The target is a bacterial DUF3846 domain-containing protein: MSHKAVLVPVGDMPRIVEVETYKDIQRYVGGNIEPCSWVFDDAPSVYVNEEGKFTCRPNRAIYATDKDAGKVTWDGKKIKEGDLLDILFGDFVCIGFDPETGEDRDISDDEIQLVIERFGSYESIDSGVIETLKIQLGAAGDRA

The starting design is a minibinder of 71 residues: MNAEELRRRIESVLAKQGLPPEVVDKIRSLINIAVEMVKNAPPEEKERLASIFLVIIFLLIKMYVKYYARQ

The site includes a hydrophobic helix face (target Val129, Ile130, Leu133 and Leu137), a strand (Leu84 to Ile87), a loop carrying Trp74 and Asp75, and a patch around Lys53 and Phe54. The binder's third helix makes most of the contacts, helped by the other two. All structures and outcomes here are computed, and none has been checked in the laboratory.

## Round 1: Position 63

Q: What happens on changing binder Met63 to Ile, in helix 3?

A: Predicted affinity hardly moves. Both hydrophobic side chains rest against target Lys53 and Phe54, so they seem interchangeable in this setting. The start remains the running best.

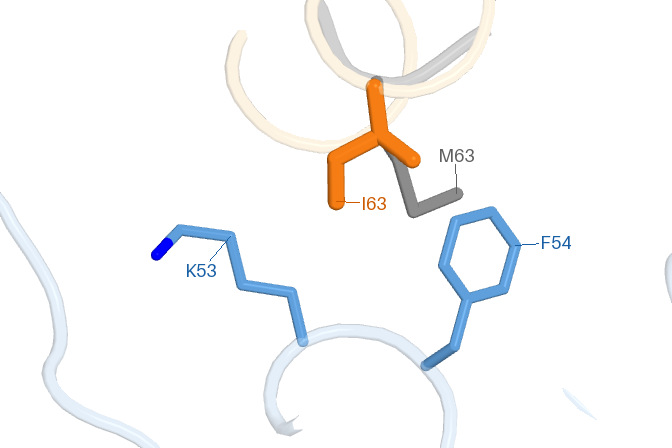
Met63 to Ile beside target Lys53 and Phe54, with the old side chain gray, the new one orange and target residues blue. Only one of the repeated predictions is pictured each time, with dashes for its possible hydrogen bonds; a bond that most other predictions lack is treated as absent in the text.

## Round 2: Position 9

Q: What does binder Arg9 to Lys do in helix 1?

A: The predicted effect is negative. Arginine forms a salt bridge with target Asp75 and lies against Lys77, whereas the lysine variant cannot be placed reliably. Both are positive, so arginine's reach or its forked hydrogen-bonding tip probably matters. Arg9 stays.

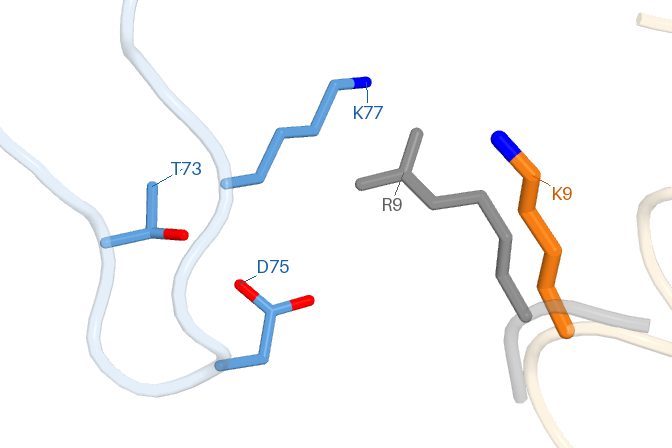
Arg9 to Lys near target Thr73, Asp75 and Lys77.

## Round 3: Positions 9 and 63

Q: How does the binder fare with Arg9 to Glu plus Met63 to Ala?

A: It is less likely to bind, by the model, and its placement is uncertain. Glutamate could repel target Asp75, while alanine offers less surface to target Lys53 and Phe54. The two effects cannot be separated, and neither replacement is kept.

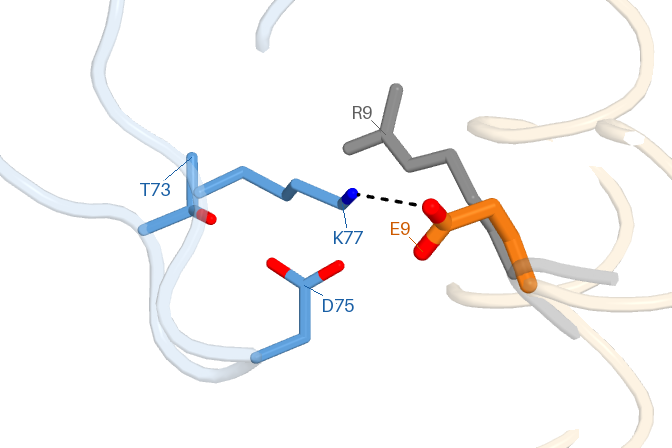
Arg9 to Glu near target Thr73, Asp75 and Lys77.

## Round 4: Position 59

Q: What follows from binder Leu59 to Gly, within helix 3?

A: Predicted affinity rises sharply. Leucine only grazes target Asp86, Ile87 and Phe89, and glycine only grazes Lys53. Elsewhere, binder Lys66 gains a salt bridge with target Glu34, binder Met63 meets target Glu51, and binder Ile33 meets target Leu133. Binder Val55 and Ile56 lose target Leu85 and Leu133, respectively.

Glycine usually destabilizes a helix, but removing bulk here may let this one settle better against the target. Gly59 enters the running best.

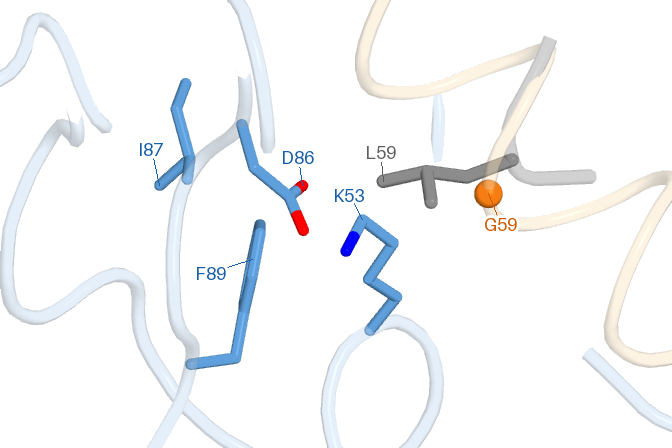
Leu59 to Gly among target Lys53, Asp86, Ile87 and Phe89.

## Round 5: Position 9

Q: With Gly59 in place, what does binder Arg9 to Asn do?

A: The predicted effect is strongly negative. The salt bridge to target Asp75 becomes a hydrogen bond, and contact with target Lys77 disappears. Together with the lysine result, this suggests that both charge and shape count. Arg9 is retained.

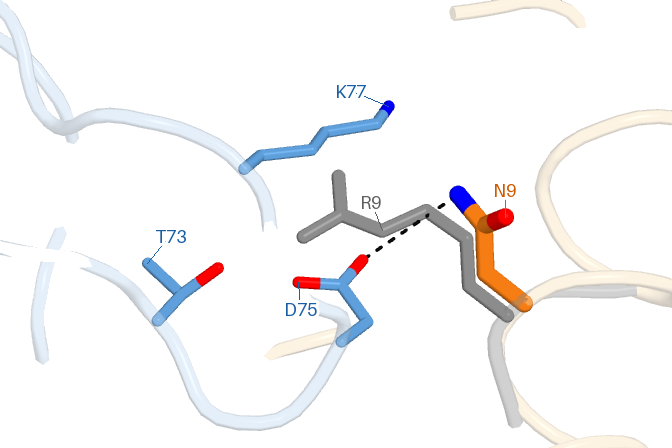
Arg9 to Asn near target Thr73, Asp75 and Lys77.

## Round 6: Position 55

Q: What about binder Val55 to Phe, in helix 3?

A: Predicted affinity falls steeply. Valine fits against Leu84 and Asp86 on the target's strand, but with phenylalanine no dependable complex emerges. The ring is probably too large for the space, and Val55 stays.

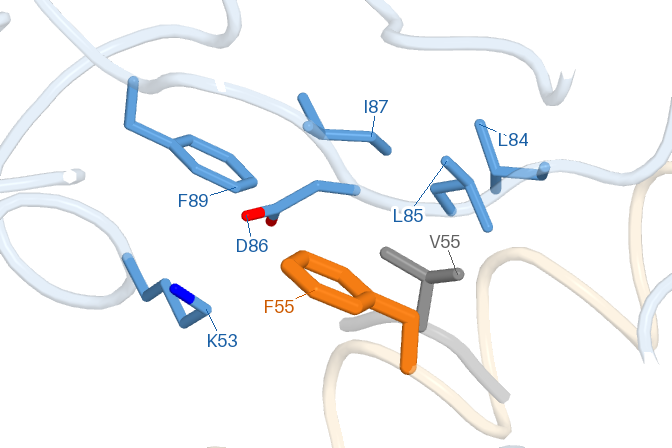
Val55 to Phe beside target Lys53, Leu84 through Ile87, and Phe89.

## Round 7: Position 34

Q: How does binder Ala34 to Ser, in helix 2, compare?

A: The predicted effect is roughly neutral. Either small side chain just brushes target Leu133, which may explain the tolerance, although binder Ile33 loses its contact with that leucine. The running best keeps alanine.

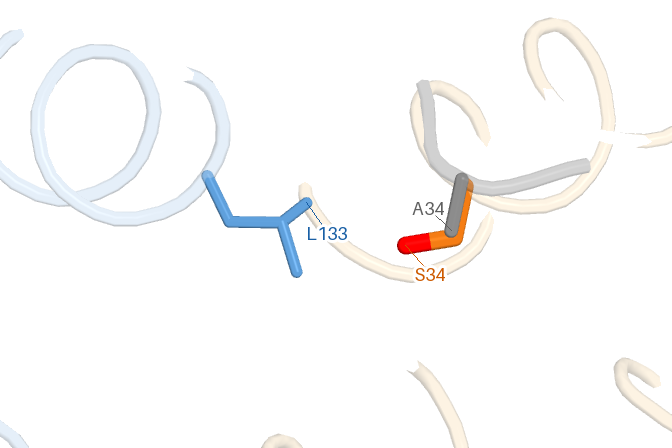
Ala34 to Ser beside target Leu133.

## Round 8: Position 58

Q: What comes of binder Phe58 to Asp, in helix 3?

A: The design is far less likely to bind, by the model. Phenylalanine lies against target Trp74 and Asp75, while aspartate finds no lasting partner. Binder Val13, Gln17 and Ile61 also lose contacts with this loop, though binder Glu5 gains a salt bridge to target Lys77. Removing a ring and adding negative charge near Asp75 plausibly loosens the whole patch. Phe58 stays.

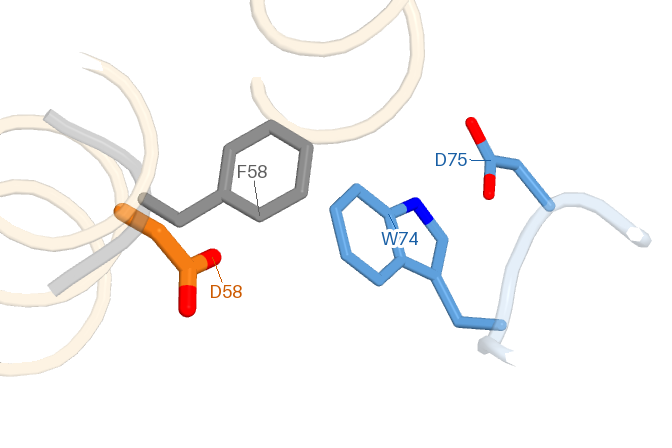
Phe58 to Asp beside target Trp74 and Asp75.

## Round 9: Positions 56 and 66

Q: What do Ile56 to Phe and Lys66 to Arg do together in binder helix 3?

A: Predicted affinity rises. Ile56 touches target Ile87 and Ile130; the broader phenylalanine gives up Ile87, keeps Ile130 and adds Lys53, Phe89, Leu133 and Lys134. Binder Arg66 preserves the salt bridge to target Glu34, adds another to Glu50 and hydrogen-bonds to the Glu50 backbone. Nearby, binder Val55 regains target Leu85, while binder Leu60 loses target Leu137.

Wider packing, richer charge pairing or both could be responsible. Both replacements are carried forward.

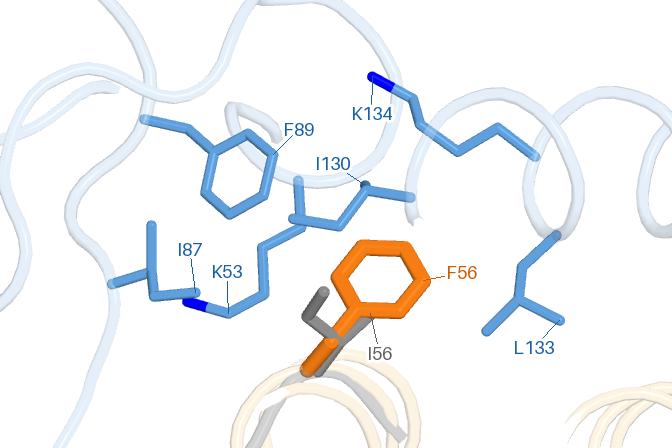
Ile56 to Phe among target Lys53, Ile87, Phe89, Ile130, Leu133 and Lys134.

## Round 10: Position 56

Q: What is the effect of binder Phe56 to Tyr?

A: Predicted affinity stays about level. Tyrosine keeps the ring's partners and adds a hydrogen bond to the backbone of target Lys53. Binder Leu30 and Ser51, however, lose target Gln136 and Leu84, respectively. The new bond may merely offset those losses or the cost of taking a hydroxyl out of water. Phe56 remains.

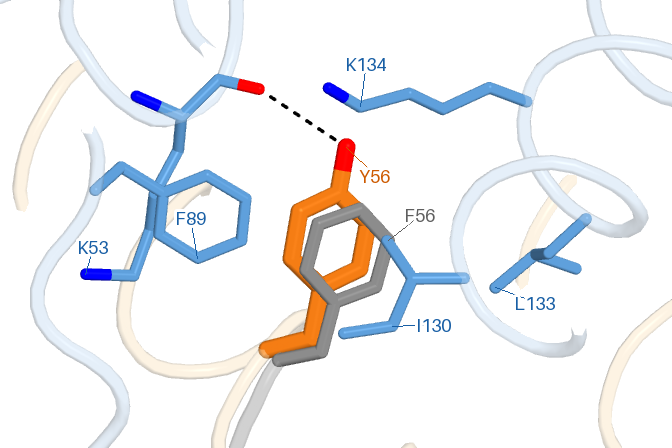
Phe56 to Tyr among target Lys53, Phe89, Ile130, Leu133 and Lys134.

## Round 11: Positions 53 and 56

Q: How does the binder respond to Phe53 to Leu with Phe56 to Val, both in helix 3?

A: It is about as likely to bind, by the model. Leucine retains target Val129 and Leu133, valine keeps only target Ile130, and binder Arg48 gains a salt bridge to target Glu123. A ring at 56 thus seems dispensable here, though the other changes may compensate. Neither replacement is adopted.

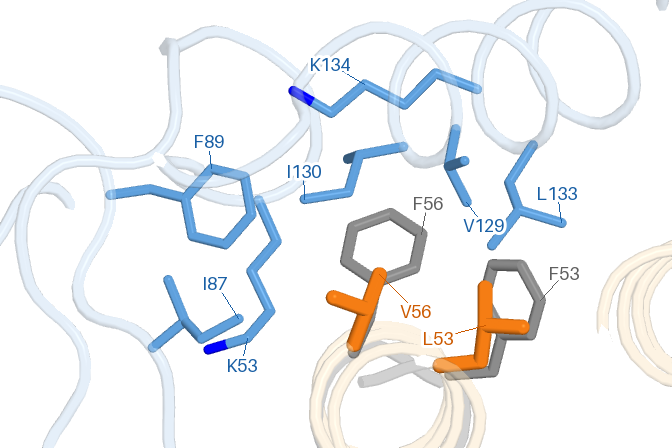
Phe53 to Leu and Phe56 to Val, with target residues including Phe89, Val129, Ile130 and Leu133.

## Round 12: Position 56

Q: And binder Phe56 to Asp?

A: The predicted effect is large and negative, and the model finds no convincing arrangement. The ring's neighbours include target Phe89, Ile130 and Leu133. Since valine and tyrosine are tolerated, burying a charge among these hydrophobic residues is a likelier problem than size. Phe56 stays.

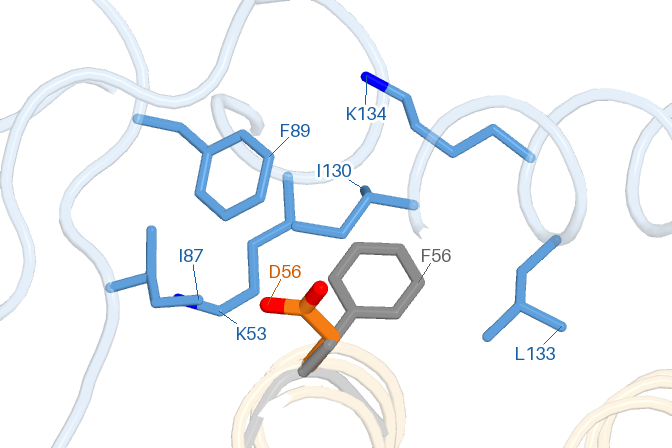
Phe56 to Asp, overlaid on the earlier pose, with target residues including Phe89, Ile130 and Leu133.

## Round 13: Position 53

Q: What does binder Phe53 to Val do?

A: Predicted affinity is essentially unchanged. Phenylalanine covers target Val129 and Leu133, whereas valine scarcely reaches Val129. Binder Leu60 meanwhile trades target Lys53 for Leu137. The ring apparently contributes little despite its contacts, and the running best stands.

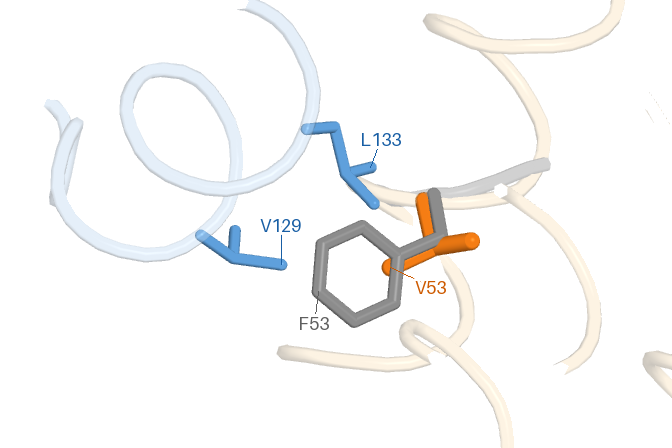
Phe53 to Val beside target Val129 and Leu133.

## Round 14: Position 66

Q: What follows from binder Arg66 to Trp?

A: Predicted affinity falls. The salt bridges to target Glu34 and Glu50 vanish along with the backbone hydrogen bond, and tryptophan makes no persistent contact instead. A neutral ring seems poorly matched to this acidic patch. Arg66 is kept.

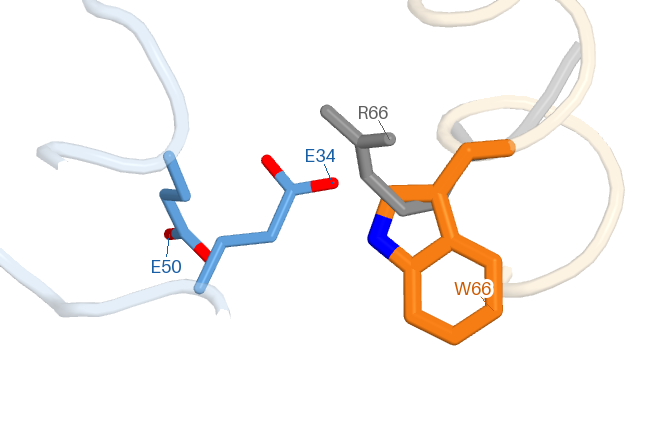
Arg66 to Trp near target Glu34 and Glu50.

## Round 15: Positions 56 and 62

Q: What happens when binder helix 3 takes both Phe56 to Asp and Lys62 to Phe?

A: Binding becomes far less likely, by the model. Beforehand, Phe56 occupies its largely hydrophobic niche and Lys62 rests on target Trp74; afterwards, no trustworthy pose remains. Asp56 is already very damaging alone, so this says little about Phe62. Both replacements are dropped.

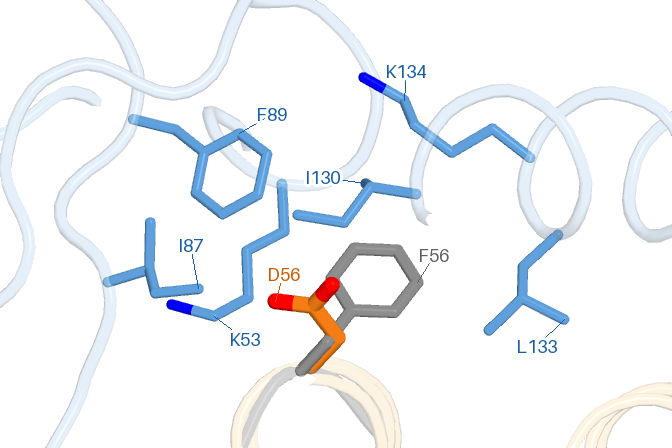
Phe56 to Asp, superimposed on the earlier pose, with target residues including Lys53, Phe89 and Ile130.

## Round 16: Position 63

Q: What does binder Met63 to Ile do in the present running best?

A: The predicted effect is positive. Methionine touches target Glu51, Lys53 and Phe54, and isoleucine keeps only Glu51 and Phe54, so the contacts do not explain the gain. The same replacement is neutral in round 1; perhaps a compact, less flexible side chain suits the helix once positions 56, 59 and 66 have changed. Ile63 is carried forward.

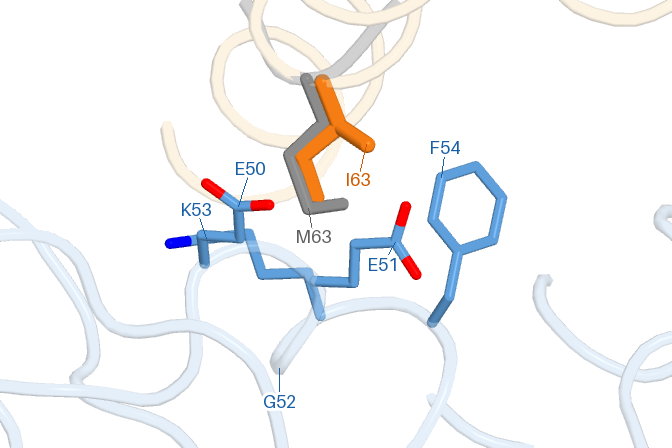
Met63 to Ile beside target Glu50 through Phe54.

## Round 17: Position 62

Q: How does binder Lys62 to Trp fare?

A: Predicted affinity falls a long way. Lysine lies against target Trp74, where its slender chain and positive tip could both suit the aromatic face. The tryptophan variant has no well-defined placement, possibly because it is bulkier and uncharged. Lys62 stays.

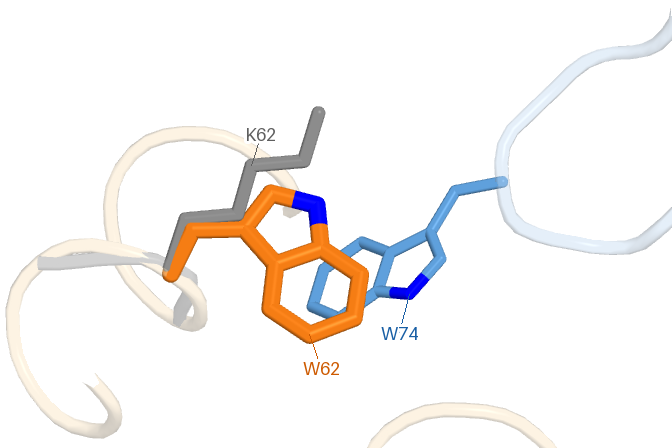
Lys62 to Trp, overlaid on the earlier pose, beside target Trp74.

## Round 18: Position 62

Q: What about binder Lys62 to Tyr?

A: The design is much less likely to bind, by the model. Tyrosine loses target Trp74 without gaining a stable partner. Binder Ile52, Leu60 and Tyr64 also part from target Ile87, Lys53 and Phe54, respectively, suggesting a disturbance along helix 3. Lysine is retained.

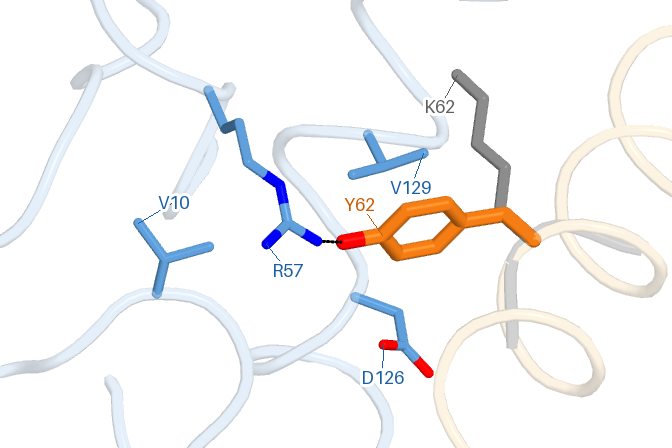
Lys62 to Tyr, with the old binder laid onto the new pose, near target Val10, Arg57, Asp126 and Val129.

## What the target wants

The best design overall comes from round 16 and combines Ile56 to Phe, Leu59 to Gly, Met63 to Ile and Lys66 to Arg. By the model, it is far more likely to bind than the start, and its interface is predicted with confidence.

Its sequence is: MNAEELRRRIESVLAKQGLPPEVVDKIRSLINIAVEMVKNAPPEEKERLASIFLVFIFGLIKIYVRYYARQ

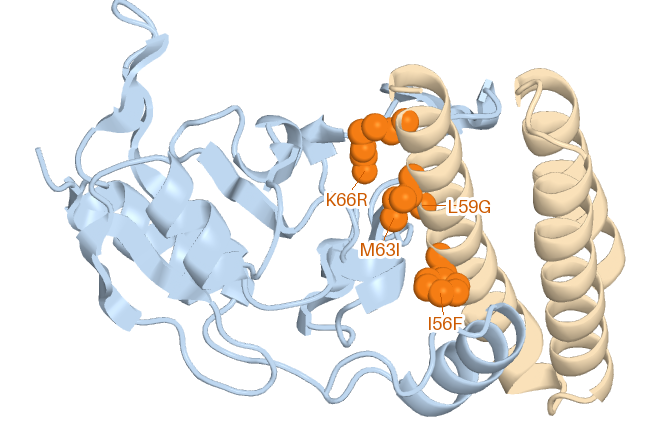
The final complex, with the target pale blue, the binder pale orange and side chains that differ from the start as orange spheres.

At the target's Trp74 and Asp75 loop, the predictions favor binder Arg9 for its salt bridge, aromatic Phe58 for packing and slender, positive Lys62. Facing the target's strand, they favor little bulk: binder Val55 and especially Gly59. Binder position 56 suits an uncharged, largely hydrophobic side chain against target Ile130. Binder Arg66 complements target Glu34 and Glu50, and with the other replacements present, isoleucine is preferred at 63. Binder positions 34 and 53 tolerate the alternatives tried.

The predictions argue against aspartate at binder positions 56 and 58, aromatic rings at 55, 62 and 66, and giving up arginine at 9, even for lysine.